The target is a SET domain-containing protein from Bacteroidota, possibly a single domain of it.

Target sequence: MLSLPHLYVAPSDLGGRGVFTARSIPPETIIELAPVILLSAEDRVIIHETHLHDYYFQWDGNRAAIALGLGSIYNHANQANAAFKLDYEFKQIRFAAVCEISAGSEITVDYRLGAPDMKLWFTDES

Starting nanobody (VHH), numbered sequentially rather than by an antibody scheme: QVQLQESGGGLVQPGGSLRLSCAASGTSFRLRSMGWYRQAPGKERELVASITYKSVILYAESVEGRFTISRDNVKNTLYLQMNSLKPEDTAMYYCRDRNTGSWGQGTQVTVSS

Predicted complex (target, then binder):
């Protein structure tokens, strides 16, 4: 697990809590390598009916992943300043800056990667 | 408060198609957890399809491969494309904002020859 030392959780103008940085973060900096708890496809269906439906990531094989560290707390923005990537081999989610993130700013990602034109039923029909 | 209004229901023959829409108003909606539910006479309301905040989609097994959920974040609208409709799909269809628990008023879908 890797995480920048100046990350903190605070109330977000985007709703609920969000992840913020106390120091500026240069572009392409790794913000966090968040390990995940993997859940089976069967368990994914179950947690989908709980409050966890807003927090889990889709994993391979119709599985679900719960990110540890701060990985489940990052909020969405359409013009996000960070991006995430699923690392199936090391069972982690990599968060990295896509632009400079000013001190005091919320770190955001774009969750629209599963947008309406994504063809989930040919890959995930669970 | 989020207000939800369904439309697009109607009478259709088996094998036909319908597209349901759910317009959200009252707040600016972006990437909320939303779902389509249905209730047939004498049955409990059941989940048909849902899309999460992180854009993860889940379908009921009974509609797999026939129905497609989608959303348009610009129009704040949720859709359900229903293809290959069967008589057992006959139900009142409801849109739900899963974050607030709000329901729409429903739109009737009737599949009958």
């Amino acid at each position: 697990m890797l995480s920048l030392p100046h990350l903190y959780v605070a109330p977000s103008d985007l709703g609920g809590r969000g992840v913020f940085t106390a120091r500026s973060i240069p572009p392409e900096t790794i913000i966090e390598l968040a390990p995940v708890i993997l859940l089976s496809a069967e368990d994914r269906v179950i947690i989908h009916e709980t409050h966890l439906h807003d927090y889990y990531f889709q994993w391979d094989g119709n599985r679900a992943a719960i990110a540890l560290g701060l990985g489940s707390i990052y909020n969405h923005a359409n013009q996000a300043n960070a991006a995430f990537k699923l690392d199936y081999e090391f069972k982690q989610i990599r968060f990295a800056a896509v632009c400079e993130i000013s001190a005091g700013s919320e770190i955001t990602v774009d969750y629209r990667l599963g947008a309406p034109d994504m063809k989930l039923w040919f890959t995930d029909e669970s | 408060q989020v207000q939800l209004q369904e439309s697009g229901g109607g009478l259709v023959q088996p094998g036909g198609s319908l597209r349901l829409s759910c317009a959200a108003s009252g707040t600016s909606f972006r990437l909320r957890s939303m779902g389509w539910y249905r209730q047939a006479p004498g049955k409990e309301r059941e989940l048909v399809a849902s899309i999460t905040y992180k854009s993860v989609i889940l379908y009921a097994e009974s509609v797999e491969g026939r129905f497609t959920i989608s959303r348009d974040n610009v129009k704040n609208t949720l859709y359900l494309q229903m293809n290959s409709l069967k008589p057992e799909d006959t139900a009142m269809y409801y849109c739900r904002d899963r974050n607030t628990g709000s329901w729409g008023q429903g739109t009737q879908v009737t599949v009958s020859s």

All structures and outcomes are computed rather than measured, with each shift in binding reflecting how a structure prediction model rates the variant's interface.

The first variant makes the change L58N in the binder's CDR2, where Leu58 rests against His48 in a target helix. The change is predicted to be tolerated, but the starting design remains the reference. Asn58 hydrogen-bonds to target Arg44 and Tyr56, while binder Arg98 loses a hydrogen bond to His48. The new polar contacts probably just offset what is given up.

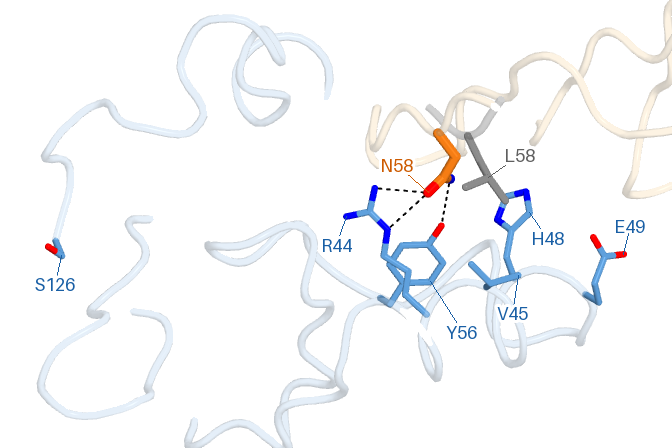
L58N near target Arg44, His48 and Tyr56, with the old side chain gray, the new one orange and the target's residues blue. Dashes in these pictures mark polar contacts in a single prediction; the text goes by what most predictions agree on, which may be fewer bonds.

S33Y places a large aromatic ring in CDR1, where Ser33 only grazes target His53 and Asp54. By the model, this variant is less likely to bind, and it is dropped. Its pose is too uncertain to assign contacts, though a gap that accommodates serine may simply lack room for tyrosine.

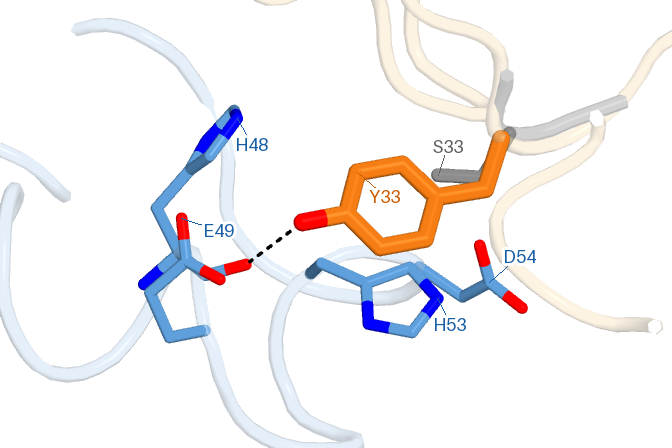
S33Y with target His48, Glu49, His53 and Asp54.

In CDR2, Val56 lies against target Tyr56 and Gln58. Replacing it through V56Q is predicted to be severely damaging, so valine stays. The model finds no reliable placement for the variant. A longer, polar side chain may fit poorly where a compact hydrophobic one sat.

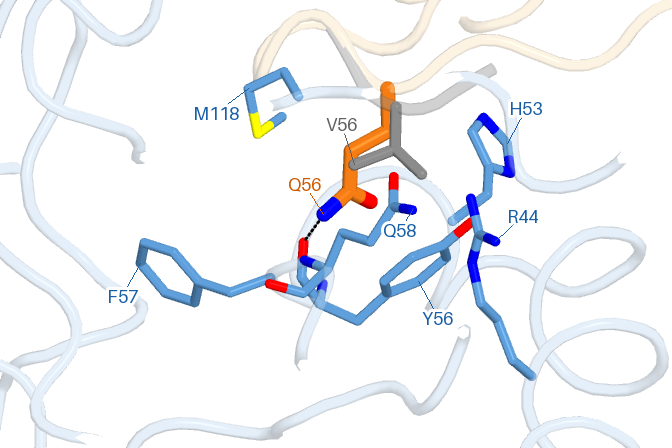
V56Q beside target Tyr56, Phe57 and Gln58.

R98L alters a CDR3 arginine that forms a salt bridge with target Glu49 and hydrogen-bonds to the side chain and backbone of His48. The change is predicted to be advantageous and becomes part of the reference. The pose shifts, Leu98 packs against target His53, and binder Ile57 loses its backbone hydrogen bond to target Arg44. Exposed polar contacts compete with water, so a well-fitting nonpolar contact may be worth more here, although the shifted pose could also contribute.

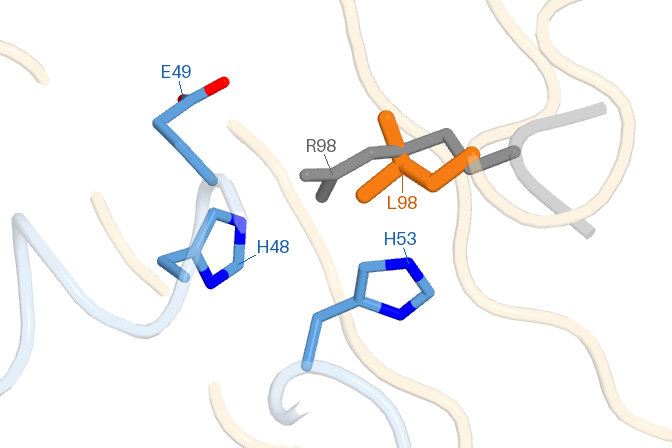
R98L among target His48, Glu49 and His53.

Ser55 of CDR2 hydrogen-bonds to the backbone of target Tyr111, and S55G removes its side chain. The variant is less likely to bind, according to the model, and is set aside. Gly55 makes no consistent contact, and binder Leu31 comes away from target Tyr111 and Arg112. The serine hydroxyl probably anchors the loop, which glycine may also make more flexible.

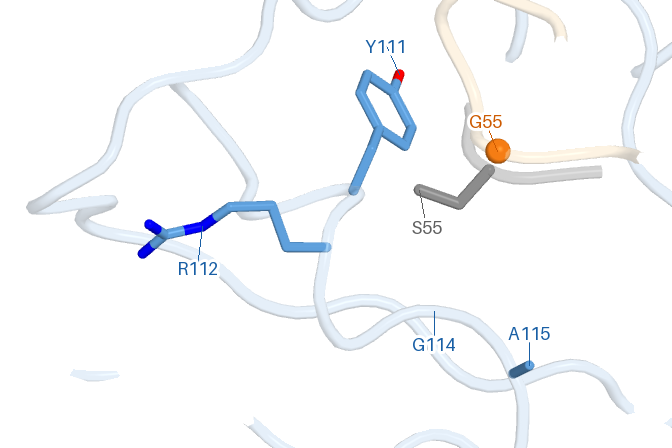
S55G near target Tyr111, Arg112 and Gly114.

V56F enlarges the CDR2 valine, which in the current reference touches target Tyr56, Phe57 and Gln58. The prediction is that this is damaging, and the reference stands. Phe56 keeps contact with Phe57 and Gln58 but leaves Tyr56. Binder Ile57 regains its bond to target Arg44, yet Thr52 parts from target His53 and Lys54 loses its bond to the backbone of target Tyr55. The ring appears to displace its neighbors in the loop.

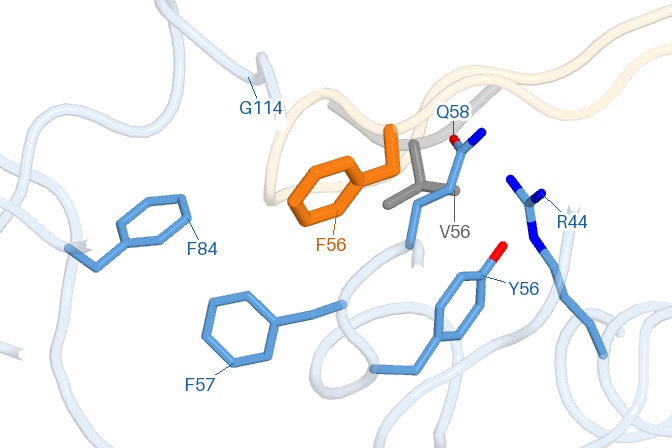
V56F with target Arg44, Tyr56, Phe57 and Gln58.

F29G strips the ring from Phe29, a CDR1 residue with no lasting target contact. The model finds this variant more likely to bind, and it becomes the reference, carrying R98L with it. Gly29 also makes no stable contact, and binder Thr52 loses its packing against target His53. The contacts do not explain the gain, which might come from greater freedom in the CDR1 backbone.

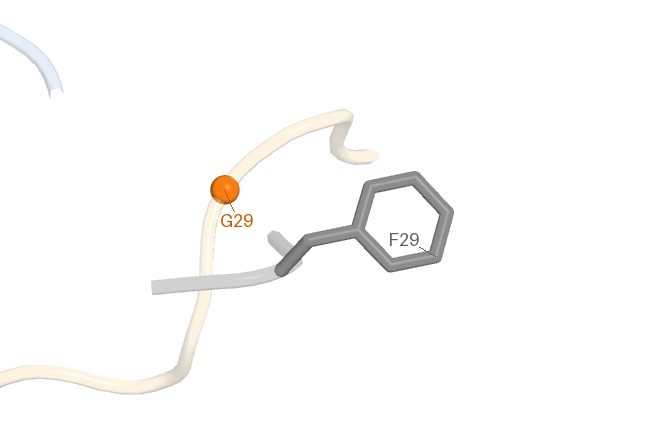
F29G, with the old binder laid onto the new pose and no target residue close enough to be drawn.

Y53Q changes a CDR2 tyrosine that packs against target Asp54, His76 and Tyr111 and hydrogen-bonds to the His76 backbone. This is predicted to be damaging, and tyrosine is retained. Gln53 touches and hydrogen-bonds to Asp54 but reaches neither His76 nor Tyr111. Nearby contacts rearrange: binder Ser33 loses a bond to target His53, and binder Lys54 switches from the backbone of target Tyr55 to that of Asp54. Glutamine probably cannot replace a broad ring that bridges separate stretches of the target.

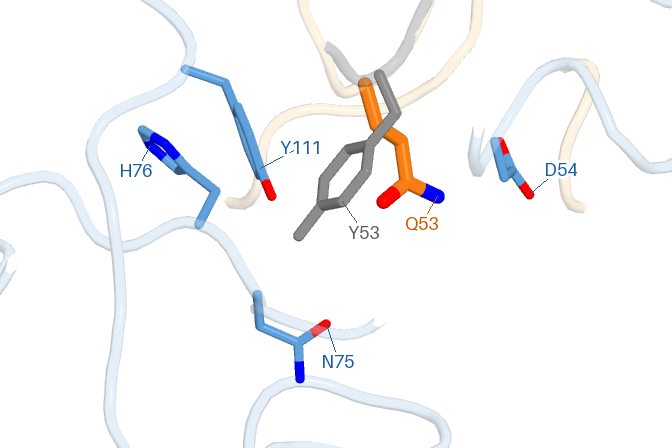
Y53Q among target Asp54, His76 and Tyr111.

With V56A, the CDR2 valine lying on target Tyr56, Phe57 and Gln58 is trimmed to a methyl side chain. The change is advantageous in the prediction and joins F29G and R98L in the reference. Ala56 still touches Tyr56 and Gln58, though not Phe57, and binder Thr52 recovers its contact with target His53. A smaller residue seems to let CDR2 settle more comfortably against this surface.

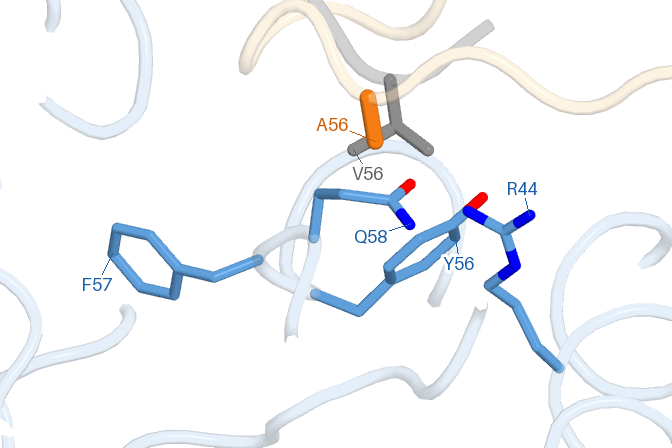
V56A beside target Tyr56, Phe57 and Gln58.

A56N puts an amide in place of that alanine, which contacts target Tyr56 and Gln58. Binding becomes less likely by the model, so alanine is kept. Asn56 preserves the packing and adds hydrogen bonds to the backbones of both residues. However, binder Ser33 loses its hold on target His53, and Ser50 no longer packs against target His48. The local gain probably comes at the expense of fit elsewhere.

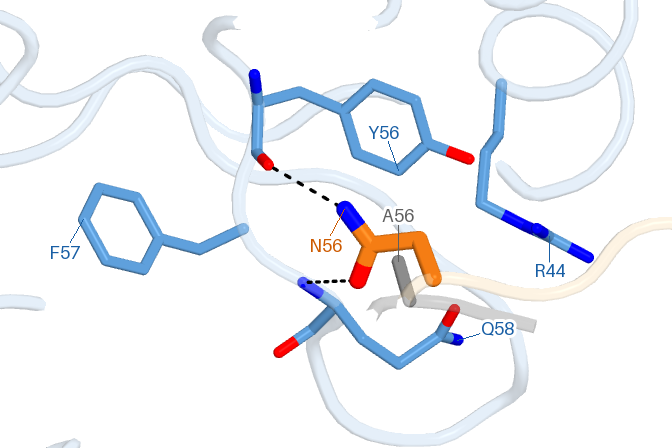
A56N with target Arg44, Tyr56, Phe57 and Gln58.

The variant A56K brings a long, positively charged side chain to the same contact with target Tyr56 and Gln58. It is predicted to be strongly damaging and is discarded. Lys56 touches the same partners, while binder Lys54 loses its bond to the backbone of target Ser72. This modest difference hardly explains so large an effect; crowding, or an unpaired charge near target Arg44, may contribute.

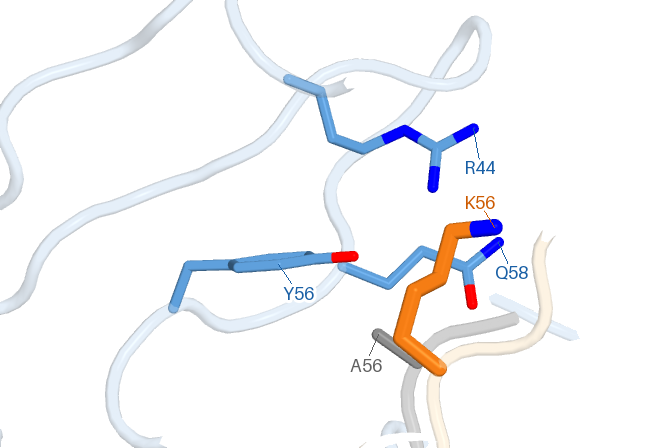
A56K near target Arg44, Tyr56 and Gln58.

Thr52 in CDR2 sits against target His53 and Tyr56, and T52A shortens it. The model rates the variant about as likely to bind as the reference, which is left unchanged. Ala52 keeps only the Tyr56 contact. In CDR1, Leu31 leaves target His76, Tyr111 and Arg112, but Arg32 now touches target Asp54 and bonds to the Gly15 backbone, and Ser33 bonds to the His53 backbone. These alternative contacts appear to compensate.

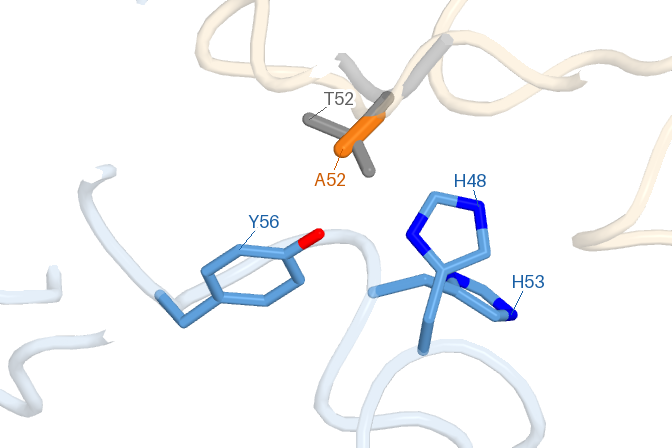
T52A with target His48, His53 and Tyr56.

R30Q removes the charge from CDR1 Arg30, which lies along target Leu14 and hydrogen-bonds to the backbones of Asp13 and Leu14. The change is predicted to be tolerated and is not carried forward. Gln30 bonds to target His76 instead, binder Ser33 gains a bond to the target His53 backbone, and Leu31 again gives up its packing. This part of CDR1 seems to have more than one comparable arrangement.

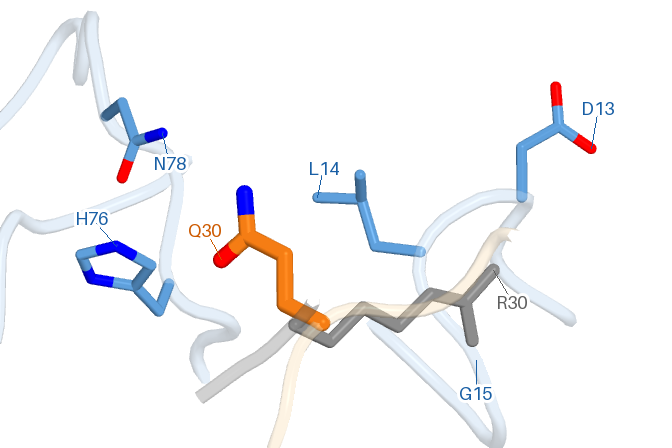
R30Q near target Asp13, Leu14 and His76.

In the reference, CDR3 Leu98 now packs against target His48 and His53, and its backbone hydrogen-bonds to His53. Exchanging it for its isomer, L98I, makes binding less likely by the model, and leucine remains. Ile98 retains only the packing on His53, and binder Ser33 loses its bond to that histidine too. Shape probably matters as well as hydrophobicity, since isoleucine branches closer to the backbone and may be unable to lie against both rings.

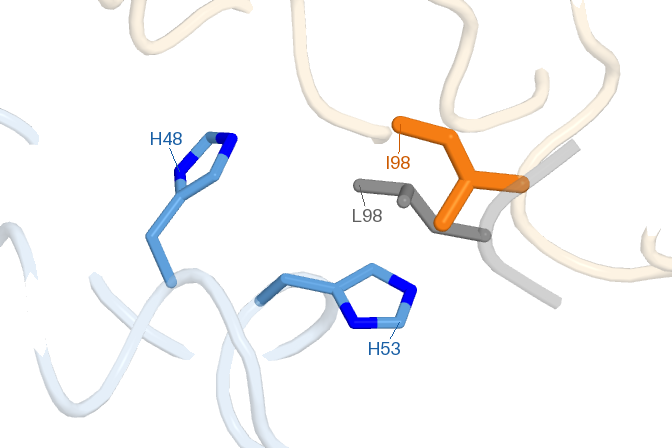
L98I beside target His48 and His53.

A56H introduces an imidazole ring where CDR2 Ala56 meets target Tyr56 and Gln58. The predicted effect is very damaging, and the reference is unaltered. His56 bonds to the backbones of both residues and packs against them and Phe57. Meanwhile, binder Lys54 trades its bond to the target Ser72 backbone for one to the Asp54 backbone. As with asparagine, added hydrogen bonds bring no net benefit, suggesting that the site has little room for larger groups, especially polar ones.

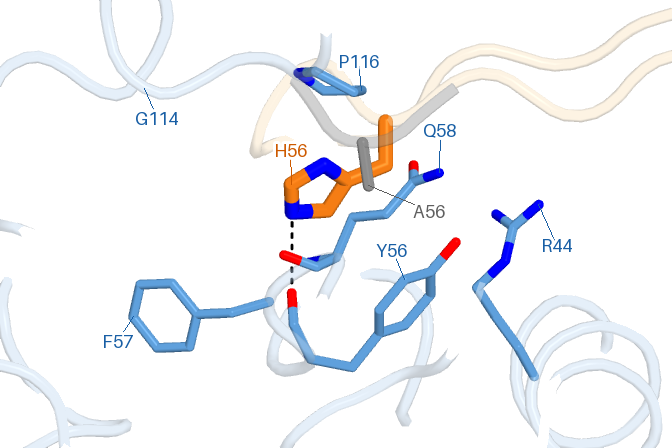
A56H among target Tyr56, Phe57 and Gln58.

CDR2 Lys54 runs along target Tyr55, Phe57 and Tyr111 and hydrogen-bonds to the backbones of Tyr55 and Ser72. The change K54I is predicted to be damaging and is not adopted. Ile54 keeps the aromatic contacts and adds packing on target Asp54, but forms no hydrogen bonds. Lysine probably suits the site because its hydrocarbon stem lies against the rings while its amino group reaches backbone carbonyls.

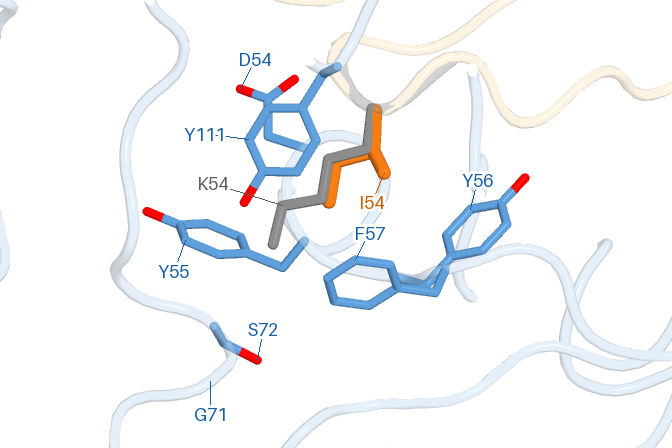
K54I with target Tyr55, Phe57, Ser72 and Tyr111.

T52L substitutes a bulkier, nonpolar residue for the CDR2 threonine that touches target His53 and Tyr56. By the model, the variant is far less likely to bind, so threonine is kept. No dependable pose emerges from which to read contacts. Given that alanine is tolerated here, excess size is a likelier cause than loss of the hydroxyl.

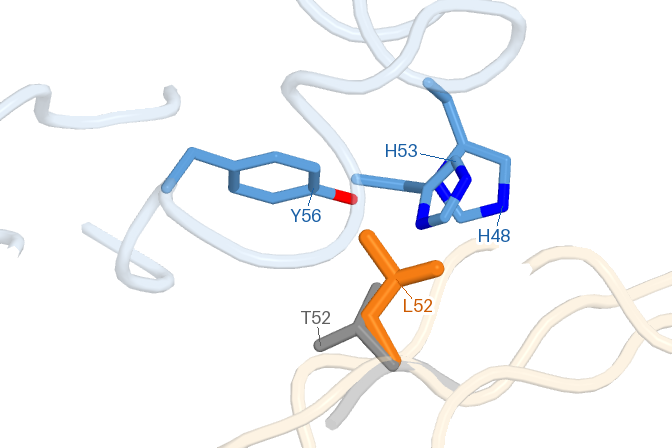
T52L, with the variant laid onto the earlier design's pose, near target His48, His53 and Tyr56.

R30E reverses the charge of the CDR1 arginine that contacts target Asp13 and Leu14. The prediction is essentially neutral, and the reference holds. Glu30 bonds to target Asn78, while binder Leu31 exchanges its packing for a backbone hydrogen bond to target Arg112. Binder Arg32 forms a salt bridge with target Asp54, and Ser33 bonds to the target His53 backbone. As with glutamine, CDR1 apparently finds substitute partners.

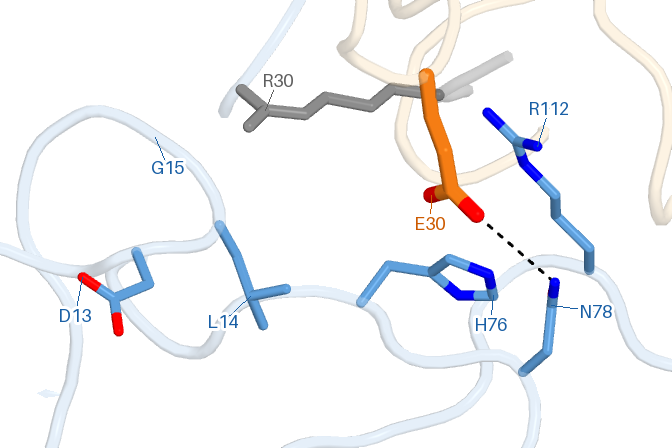
R30E near target Asp13, Leu14, Asn78 and Arg112.

The best design overall combines F29G, V56A and R98L. It has a confidently modelled interface and is predicted to be far more likely to bind than the starting nanobody.

Final sequence: QVQLQESGGGLVQPGGSLRLSCAASGTSGRLRSMGWYRQAPGKERELVASITYKSAILYAESVEGRFTISRDNVKNTLYLQMNSLKPEDTAMYYCRDLNTGSWGQGTQVTVSS

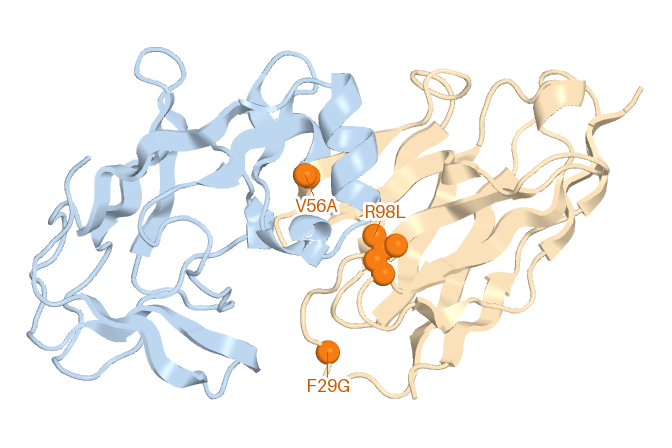
The whole final complex, with the target pale blue, the binder pale orange and the side chains that differ from the start as orange spheres.

The predictions favor a binder whose CDR2 combines aromatic packing with hydrogen bonds to the target backbone. This calls for tyrosine at 53 to span target Asp54, His76 and Tyr111, lysine at 54 to lie along the aromatic residues and reach the Tyr55 and Ser72 backbones, and serine at 55 to hold the Tyr111 backbone. In CDR3, leucine at 98 suits target His48 and His53 better than arginine or isoleucine. The final model also has binder Tyr37 and Arg96 engaging target Glu49, and binder Asn99 bonding to target Asp54, although these positions are untested.

Small residues are favored at the other sensitive binder positions: alanine at 56, threonine or alanine at 52, and serine rather than tyrosine at 33. Glycine is preferred to phenylalanine at 29, for reasons the contacts leave open, whereas positions 30 and 58 accept the polar replacements tried. The predictions argue against bulk at 33, 52 and 56, against polar or charged groups at 56 even when they add hydrogen bonds, and against giving up the backbone contacts made by residues 53 to 55.